The starting design is a nanobody modelled against a DUF5615 domain-containing protein from the PVC group of bacteria.

Target: MKKVLIDECLPRRLIRDLHHYHVSTVPQRGWAGKKDSELLELASAEFDVFVTLDSNLAFQQNVSLLSLGIVVMHVKSSRYESLQPLIPSLVSTIENSVPGTVSDIG

Starting binder: QVQLVESGGGSVQPGESLRLSCQASGRDFSLFQMAWYRQAPGKQRELVARILRSGRKSYGDSAWGRFTISRDNTRNTVYLQMTSLNVEDTAVYYCNGERWLEDDPDDDEDYWGRGTQVTVSS

Structure prediction before any mutation:
């Protein structure tokens, strides 16, 4: 069962759609506001997949060296209703995630 | 209930700068995740910049390296500093504010301003 970390830019409600996984959010871990590299190191130590809206984070870091798969969601707003259409793709992408890769959905 | 009012738009020449402001009315501004979006004629609305409650920032591809988002929680204001403007930056710029309550994950709030026009022409 994959361990999934949800970035602080995403609504906590998203957890319900990922009930087959062990899910935490960045705020739940006390990691809100950490620098990108520190956040990814902490996430890589405990999680398999990191889900975010922040394409800059994935682009600026050398993700290929991490044991973490990153999923970037592309939406017109971060409101849950804008995320709903992408949930089937999100679940499929988490399931097929490969460490050290960045996947884009939306 | 929150109202967002953008200002600072206008007409400029390529290479010039503008600073957009978004004034929020209402309470708990510091609890909101704020963003700037834009929509050019015939195009879909796209993210320009986002600033989280924590102060962490991210940018859309079109803004990267040229625009800076910031916020002043004492003035309930979000800013977008735009530099090195070009014709492709011509659009209506919208302020957006979102939050969700930590103790009720089904409750979220989403507010939009009416937009401010930015026109870049030679």
């Amino acid at each position: 069962m994959k361990k999934v970390l949800i970035d602080e830019c995403l609504p906590r409600r998203l957890i319900r759609d990922l009930h087959h996984y062990h899910v935490s959010t960045v705020p739940q871990r006390g990691w809100a506001g950490k620098k990108d590299s520190e956040l990814l190191e902490l996430a890589s130590a405990e999680f398999d997949v990191f889900v975010t809206l922040d394409s800059n984070l994935a682009f600026q870091q050398n993700v290929s060296l991490l044991s973490l798969g990153i999923v970037v969601m592309h939406v017109k707003s971060s409101r849950y209703e804008s995320l709903q259409p992408l949930i089937p793709s999100l679940v499929s992408t988490i399931e097929n995630s490969v460490p050290g890769t960045v996947s884009d959905i939306g | 209930q929150v109202q967002l009012v953008e200002s600072g738009g206008g007409s400029v020449q390529p290479g010039e700068s503008l600073r957009l402001s978004c004034q929020a009315s209402g309470r708990d501004f510091s609890l909101f995740q704020m963003a700037w979006y834009r929509q050019a004629p015939g195009k879909q609305r796209e993210l320009v910049a986002r600033i989280l409650r924590s102060g962490r920032k991210s940018y859309g591809d079109s803004a990267w390296g040229r625009f800076t988002i910031s916020r002043d929680n004492t003035r309930n204001t979000v800013y977008l500093q735009m530099t090195s403007l070009n014709v492709e930056d011509t659009a209506v710029y919208y302020c957006n504010g979102e939050r969700w309550l930590e103790d009720d994950p089904d409750d979220d709030e989403d507010y939009w301003g009416r937009g401010t026009q930015v026109t870049v022409s030679s």

Numbering runs sequentially along each chain, not by an antibody scheme. The binder's CDR1 touches target Cys9 and Ser78, CDR2 faces an acidic patch (target Asp7, Glu8, Asp54), and the acidic CDR3 meets target Arg12, Arg13, Arg16 and Arg79. Every structure and binding effect here is computed, not measured. Each variant mutates the binder and is compared with the parent sequence, the best design so far.

Problem: In CDR3, Asp108 grazes target Arg79 and Tyr80, while Asp110 salt-bridges that arginine. Is Asp108Glu/Asp110Glu worth synthesizing for tighter binding?

Solution: Likely yes; predicted binding improves, and this becomes the parent sequence. Glu108 packs against target Arg79 and Tyr80 and hydrogen-bonds to the latter's backbone. Glu110 keeps the salt bridge and adds a hydrogen bond to target Ser77. Longer reach with the same charge probably helps, though neither mutation is isolated.

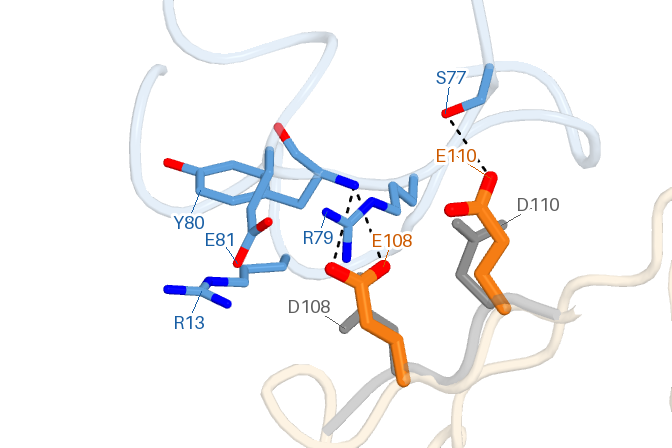
Asp108Glu/Asp110Glu near target Ser77, Arg79 and Tyr80, with old side chains gray, new ones orange and target residues blue. The close-ups each come from a single predicted structure, whose polar contacts are dashed; a bond that most other predictions lack is treated as absent in the text.

Problem: Arg50 in CDR2 only brushes target Leu53. Characterise the binding outcome of Arg50Ile.

Solution: Predicted binding is greatly impaired. Ile50 grazes target Leu53 and Ser78, framework contacts shift, and binder Gln33 and Ser54 lose hydrogen bonds. The cost may lie in this rearrangement, since direct contacts explain little.

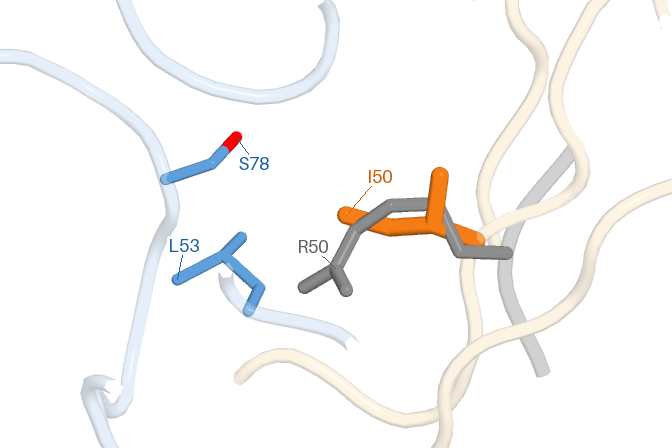
Arg50Ile beside target Leu53 and Ser78.

Problem: Gln33 in CDR1 packs against target Cys9 and hydrogen-bonds to its backbone and to target Ser78. Does Gln33Asn make the association less stable?

Solution: No, predicted stability is about the same, and the parent stays. The shorter Asn33 merely skims target Glu8, so glutamine's hydrogen bonds appear dispensable here.

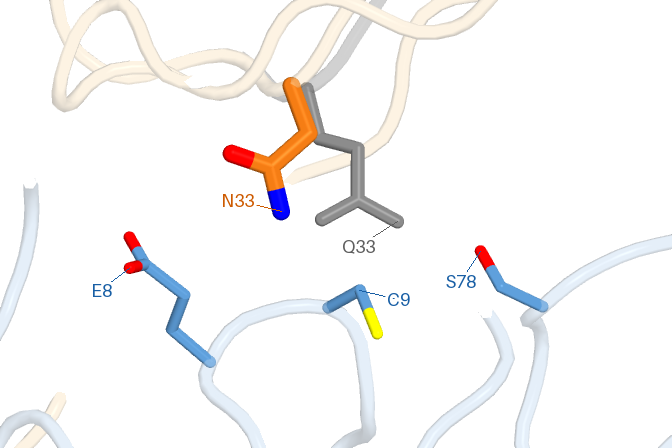
Gln33Asn near target Glu8, Cys9 and Ser78.

Problem: Pro105 in CDR3 rests against target Arg13. Is binding gained or reduced with Pro105Ser?

Solution: Neither; the prediction is essentially unchanged. Ser105 makes no lasting contact, suggesting that proline's packing contributes little.

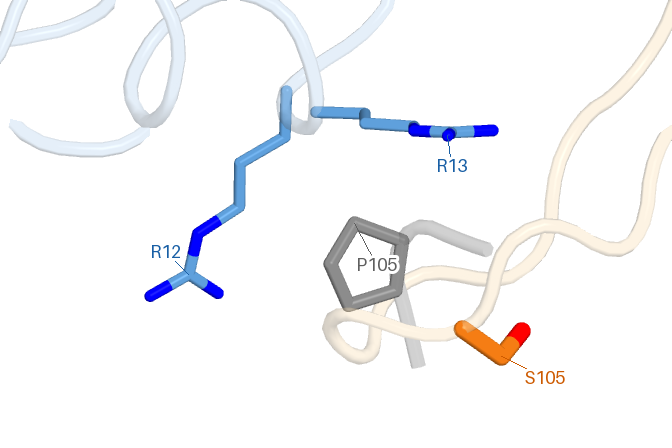
Pro105Ser near target Arg12 and Arg13.

Problem: Gln33 bonds to target Cys9 and Ser78, and Trp100 in CDR3 covers target Cys9, Leu10 and Pro11. State how Gln33Asn/Trp100Phe alters the interaction.

Solution: The modelled interaction is about the same. Asn33 again skims target Glu8, while Phe100 loses target Cys9 but still covers Leu10 and Pro11. A smaller aromatic ring seems sufficient for this nonpolar patch.

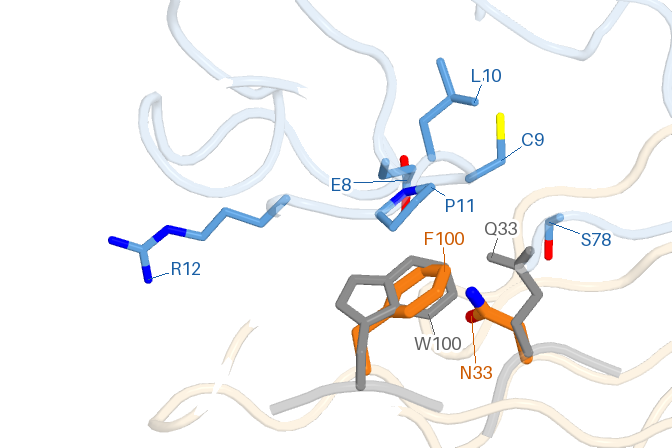
Gln33Asn/Trp100Phe near target Glu8, Cys9, Leu10 and Pro11.

Problem: Arg56 in CDR2 salt-bridges target Asp7, Glu8, Asp36 and Asp54. Is Arg56Gln worth making for tighter binding?

Solution: No, it is predicted to bind far worse. The variant cannot be placed reliably on the target, so its contacts are unknown. Glutamine cannot form salt bridges, but that alone does not establish the cause.

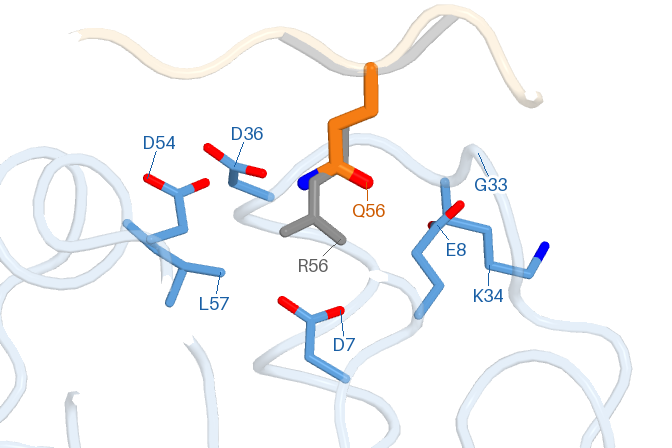
Arg56Gln laid onto the parent's pose, near target Asp7, Glu8, Asp36 and Asp54.

Problem: Ser58 in CDR2 lies against target Asp54, and Trp100 covers target Cys9, Leu10 and Pro11. Characterise the outcome of Ser58Asp/Trp100Tyr.

Solution: Predicted binding is severely impaired, with no dependable binding position. Asp58 might repel target Asp54, or tyrosine's hydroxyl might suit the nonpolar patch poorly; the effects cannot be separated.

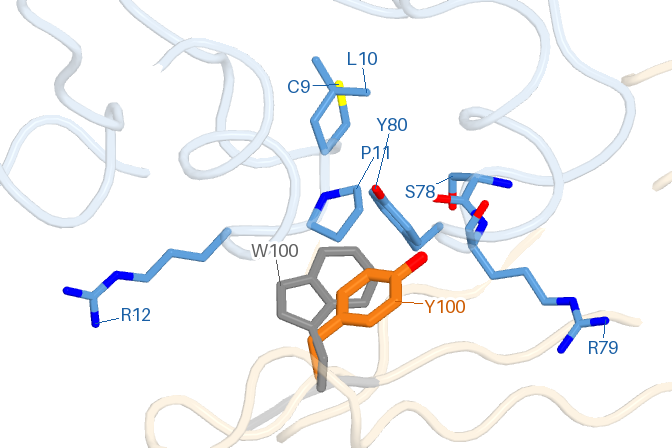
Trp100Tyr laid onto the parent's pose, near target Cys9, Leu10 and Pro11.

Problem: Asp107 in CDR3 has no lasting contact with the target. Does Asp107Ile destabilize the association?

Solution: No, the computed association becomes more stable, and this is the new parent sequence. Ile107 also makes no steady contact, while target Glu8 trades its salt bridge with binder Arg56 for a hydrogen bond to the binder's Ser54 backbone. The contacts offer no clear explanation; removing a charge from this crowded acidic loop may help indirectly.

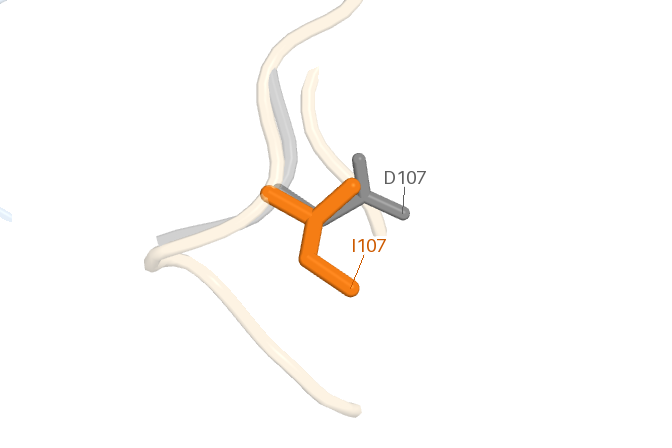
Asp107Ile, with no target residue close enough to draw.

Problem: Glu98 in CDR3 packs against and hydrogen-bonds to target Ser78 and Arg79. Is binding gained or reduced with Glu98His?

Solution: Gained, by a large predicted margin, and the mutation joins the parent sequence. His98 keeps that packing and a hydrogen bond to target Ser78, and also reaches target Pro11. Its ring plausibly combines a flat packing surface with a polar partner for the serine.

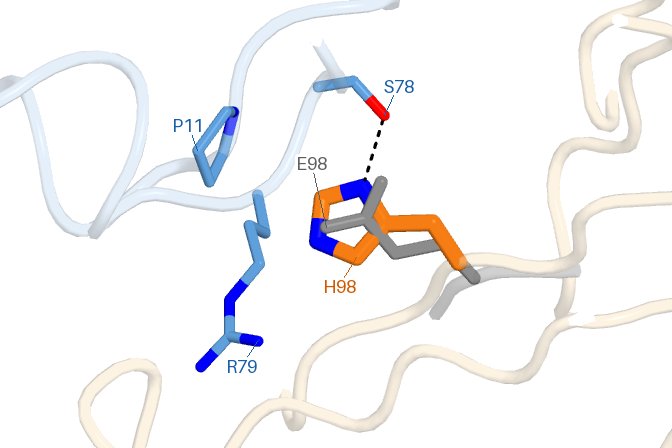
Glu98His among target Pro11, Ser78 and Arg79.

Problem: Gln33 still links target Cys9 and Ser78. State how Gln33Gly alters the interaction.

Solution: The predicted interaction is sharply diminished. Gly33 holds no contact, binder His98 leaves target Pro11, and binder Ser54 leaves target Ala32. Since asparagine was tolerated earlier, lost bulk or added flexibility is a likelier cause than lost hydrogen bonds.

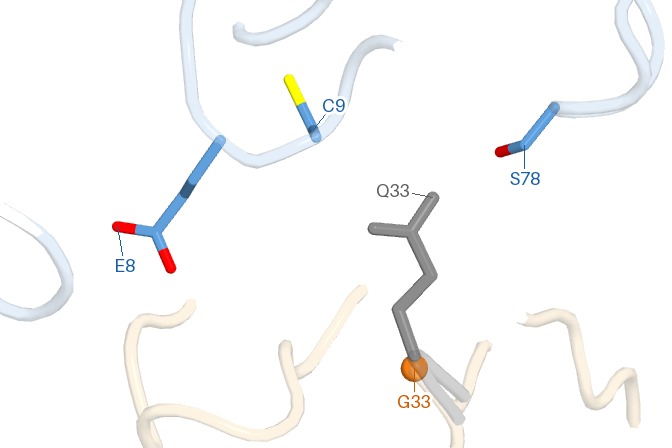
Gln33Gly near target Glu8, Cys9 and Ser78.

Problem: His98 contacts target Pro11, Ser78 and Arg79, while Trp100 covers target Leu10 and Pro11. Is His98Gln/Trp100Phe worth synthesizing for tighter binding?

Solution: No, it is expected to bind much worse. Phe100 preserves its packing, but Gln98 holds only target Ser78, and binder Glu102 loses its salt bridge to target Arg12. Phenylalanine's earlier tolerance points toward the missing histidine ring, without isolating it.

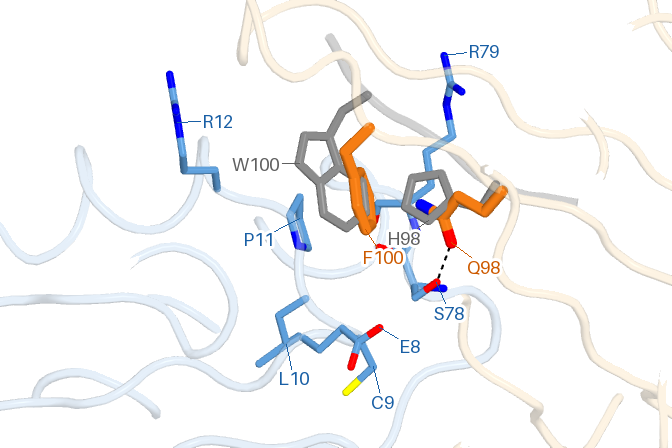
His98Gln/Trp100Phe near target Leu10, Pro11, Ser78 and Arg79.

Problem: Gln33 bonds to target Cys9 and Ser78, and Pro105 now packs against target Arg12 and Arg13. Characterise the outcome of Gln33Thr/Pro105Glu.

Solution: Modelled binding is greatly impaired. Thr33 loses contact, and Glu105 touches only target Arg12, without a salt bridge. Binder His98 loses target Pro11 and its hydrogen bond to target Ser78. The resemblance to Gln33Gly suggests trouble at position 33, but either mutation could contribute.

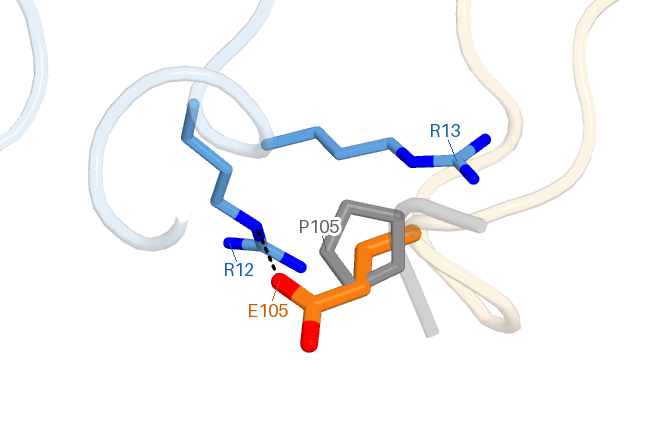
Pro105Glu beside target Arg12 and Arg13.

Problem: Arg50 now brushes target Cys9, Leu53 and Ser78. Does Arg50Val make the association less stable?

Solution: No, predicted stability barely moves. Val50 grazes target Cys9, and new framework contacts may offset losses in CDR2. The contacts do not explain why valine is tolerated when isoleucine, on an earlier parent, was not.

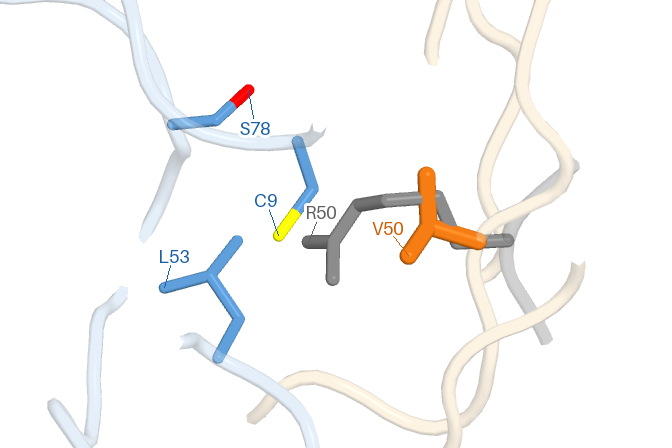
Arg50Val near target Cys9, Leu53 and Ser78.

Problem: Arg56 now salt-bridges target Asp7 and Asp54, and Ser58 rests on the latter. Is binding gained or reduced with Arg56Lys/Ser58Val?

Solution: Neither, in the prediction. Lys56 turns to salt-bridge target Asp36, pack against target Gly33 and hydrogen-bond to the target's Lys34 backbone, while Val58 stays on target Asp54. This broad acidic patch apparently accepts more than one arrangement.

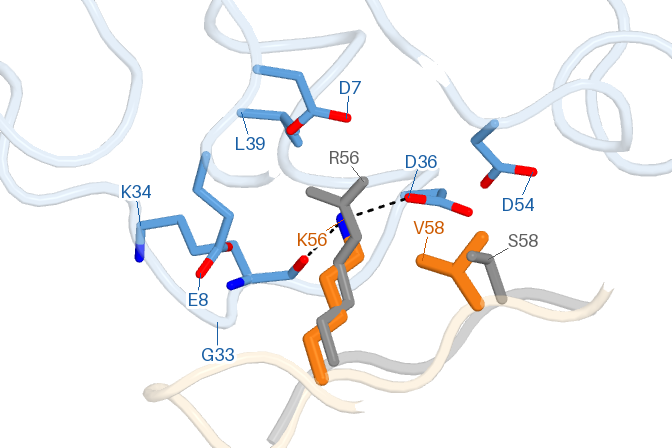
Arg56Lys/Ser58Val near target Gly33, Lys34, Asp36 and Asp54.

Problem: With His98 in the parent sequence, Gln33 still bonds to target Cys9 and Ser78. State how Gln33Asn alters this interaction.

Solution: It again leaves the predicted interaction about the same. Asn33 only skims target Glu8 and Cys9, but binder His98 keeps its contacts, unlike in the glycine and threonine variants. An amide here may support its neighbours.

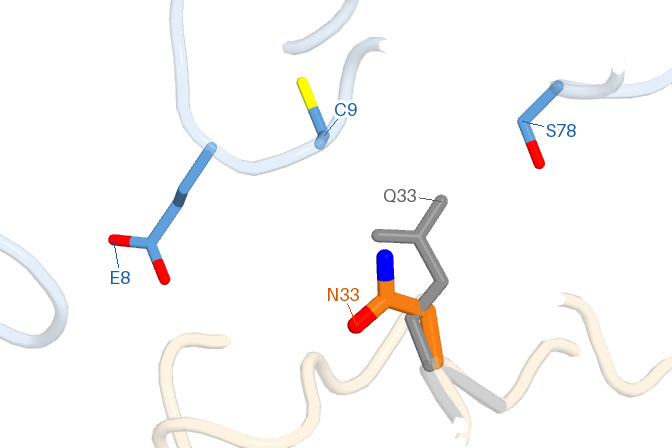
Gln33Asn beside target Glu8, Cys9 and Ser78.

Problem: His98 packs against target Pro11, Ser78 and Arg79 and hydrogen-bonds to the serine. Is His98Met worth making for tighter binding?

Solution: No, predicted binding is worse. Met98 touches only target Arg79, and binder Glu102 loses its salt bridge to target Arg12. A flexible nonpolar chain apparently cannot replace the polar ring.

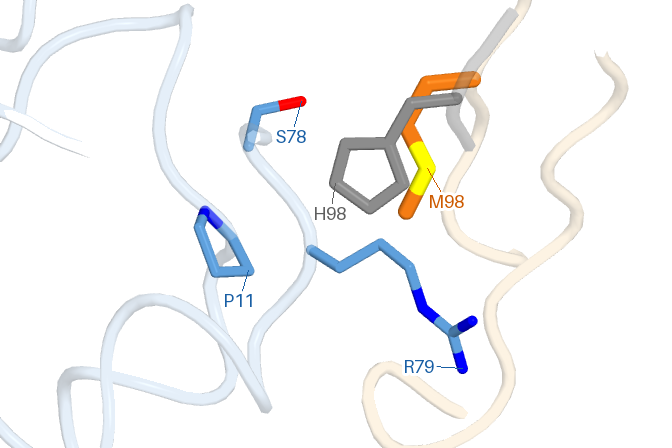
His98Met near target Pro11, Ser78 and Arg79.

Problem: Leu52 in CDR2 packs against target Glu8 and Cys9, while Glu108 contacts target Arg79 and Tyr80. Characterise the outcome of Leu52Glu/Glu108Asp.

Solution: Predicted binding is impaired. Asp108 keeps the same contacts, whereas Glu52 retains its packing but brings a negative charge close to target Glu8. Repulsion is the likelier cause, though it is not isolated.

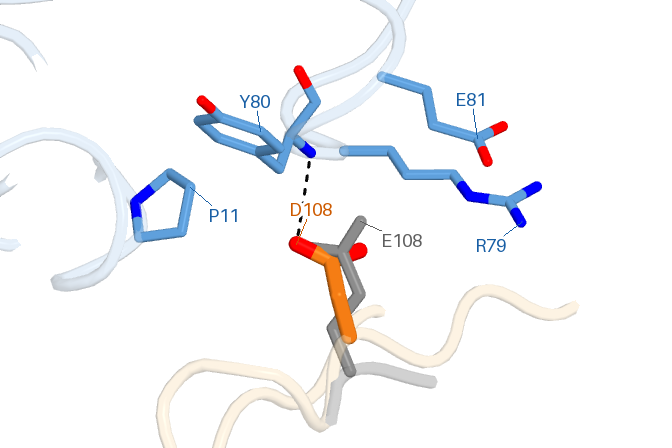
Glu108Asp beside target Arg79 and Tyr80.

Problem: Arg56 pairs with target Asp7 and Asp54. Does Arg56Ala destabilize the association?

Solution: No, computed stability is about the same. Ala56 just grazes target Glu8 and Gly33, while new hydrogen bonds from binder Ser54 to the target's Gly33 backbone and binder Asp61 to target Ser55 may compensate. Positive charge is therefore not essential on this parent, leaving the earlier glutamine result unexplained.

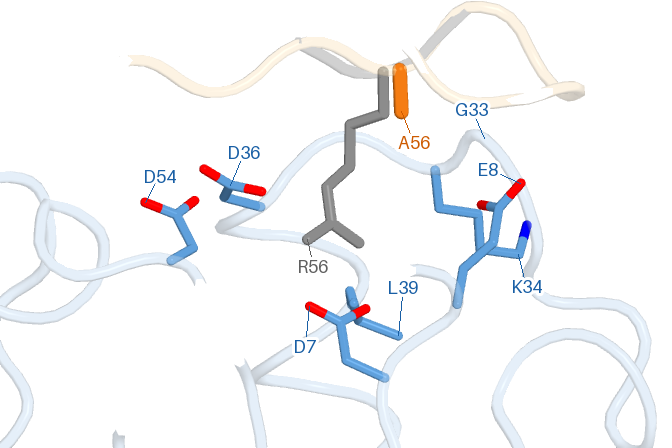
Arg56Ala near target Asp7, Glu8, Gly33 and Asp54.

The best design overall carries Glu98His/Asp107Ile/Asp108Glu/Asp110Glu. It is predicted to bind far better than the start, with a confidently modelled interface.

Final binder: QVQLVESGGGSVQPGESLRLSCQASGRDFSLFQMAWYRQAPGKQRELVARILRSGRKSYGDSAWGRFTISRDNTRNTVYLQMTSLNVEDTAVYYCNGHRWLEDDPDIEEEYWGRGTQVTVSS

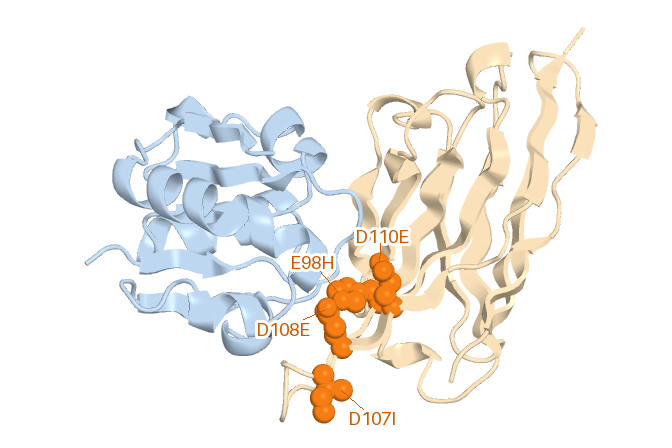
The final complex, with the target pale blue, the binder pale orange and side chains that differ from the start as orange spheres.

The predictions favor histidine at binder position 98, spanning target Pro11, Ser78 and Arg79, and tryptophan or possibly phenylalanine at 100, over target Leu10 and Pro11. Acidic residues at 102, 106 and 110 meet the target's arginines; glutamates at 108 and 110 help as a pair, and isoleucine beats aspartate at 107. Position 33 suits glutamine or asparagine, while 56 accepts arginine, alanine or, alongside Val58, lysine.

The predictions disfavor glycine at 33, isoleucine at 50, glutamine at 56 and methionine at 98. On the less certain evidence of paired mutations, they also argue against threonine at 33, glutamine at 98, and acids at 52 or 58, which face target Glu8 and Asp54.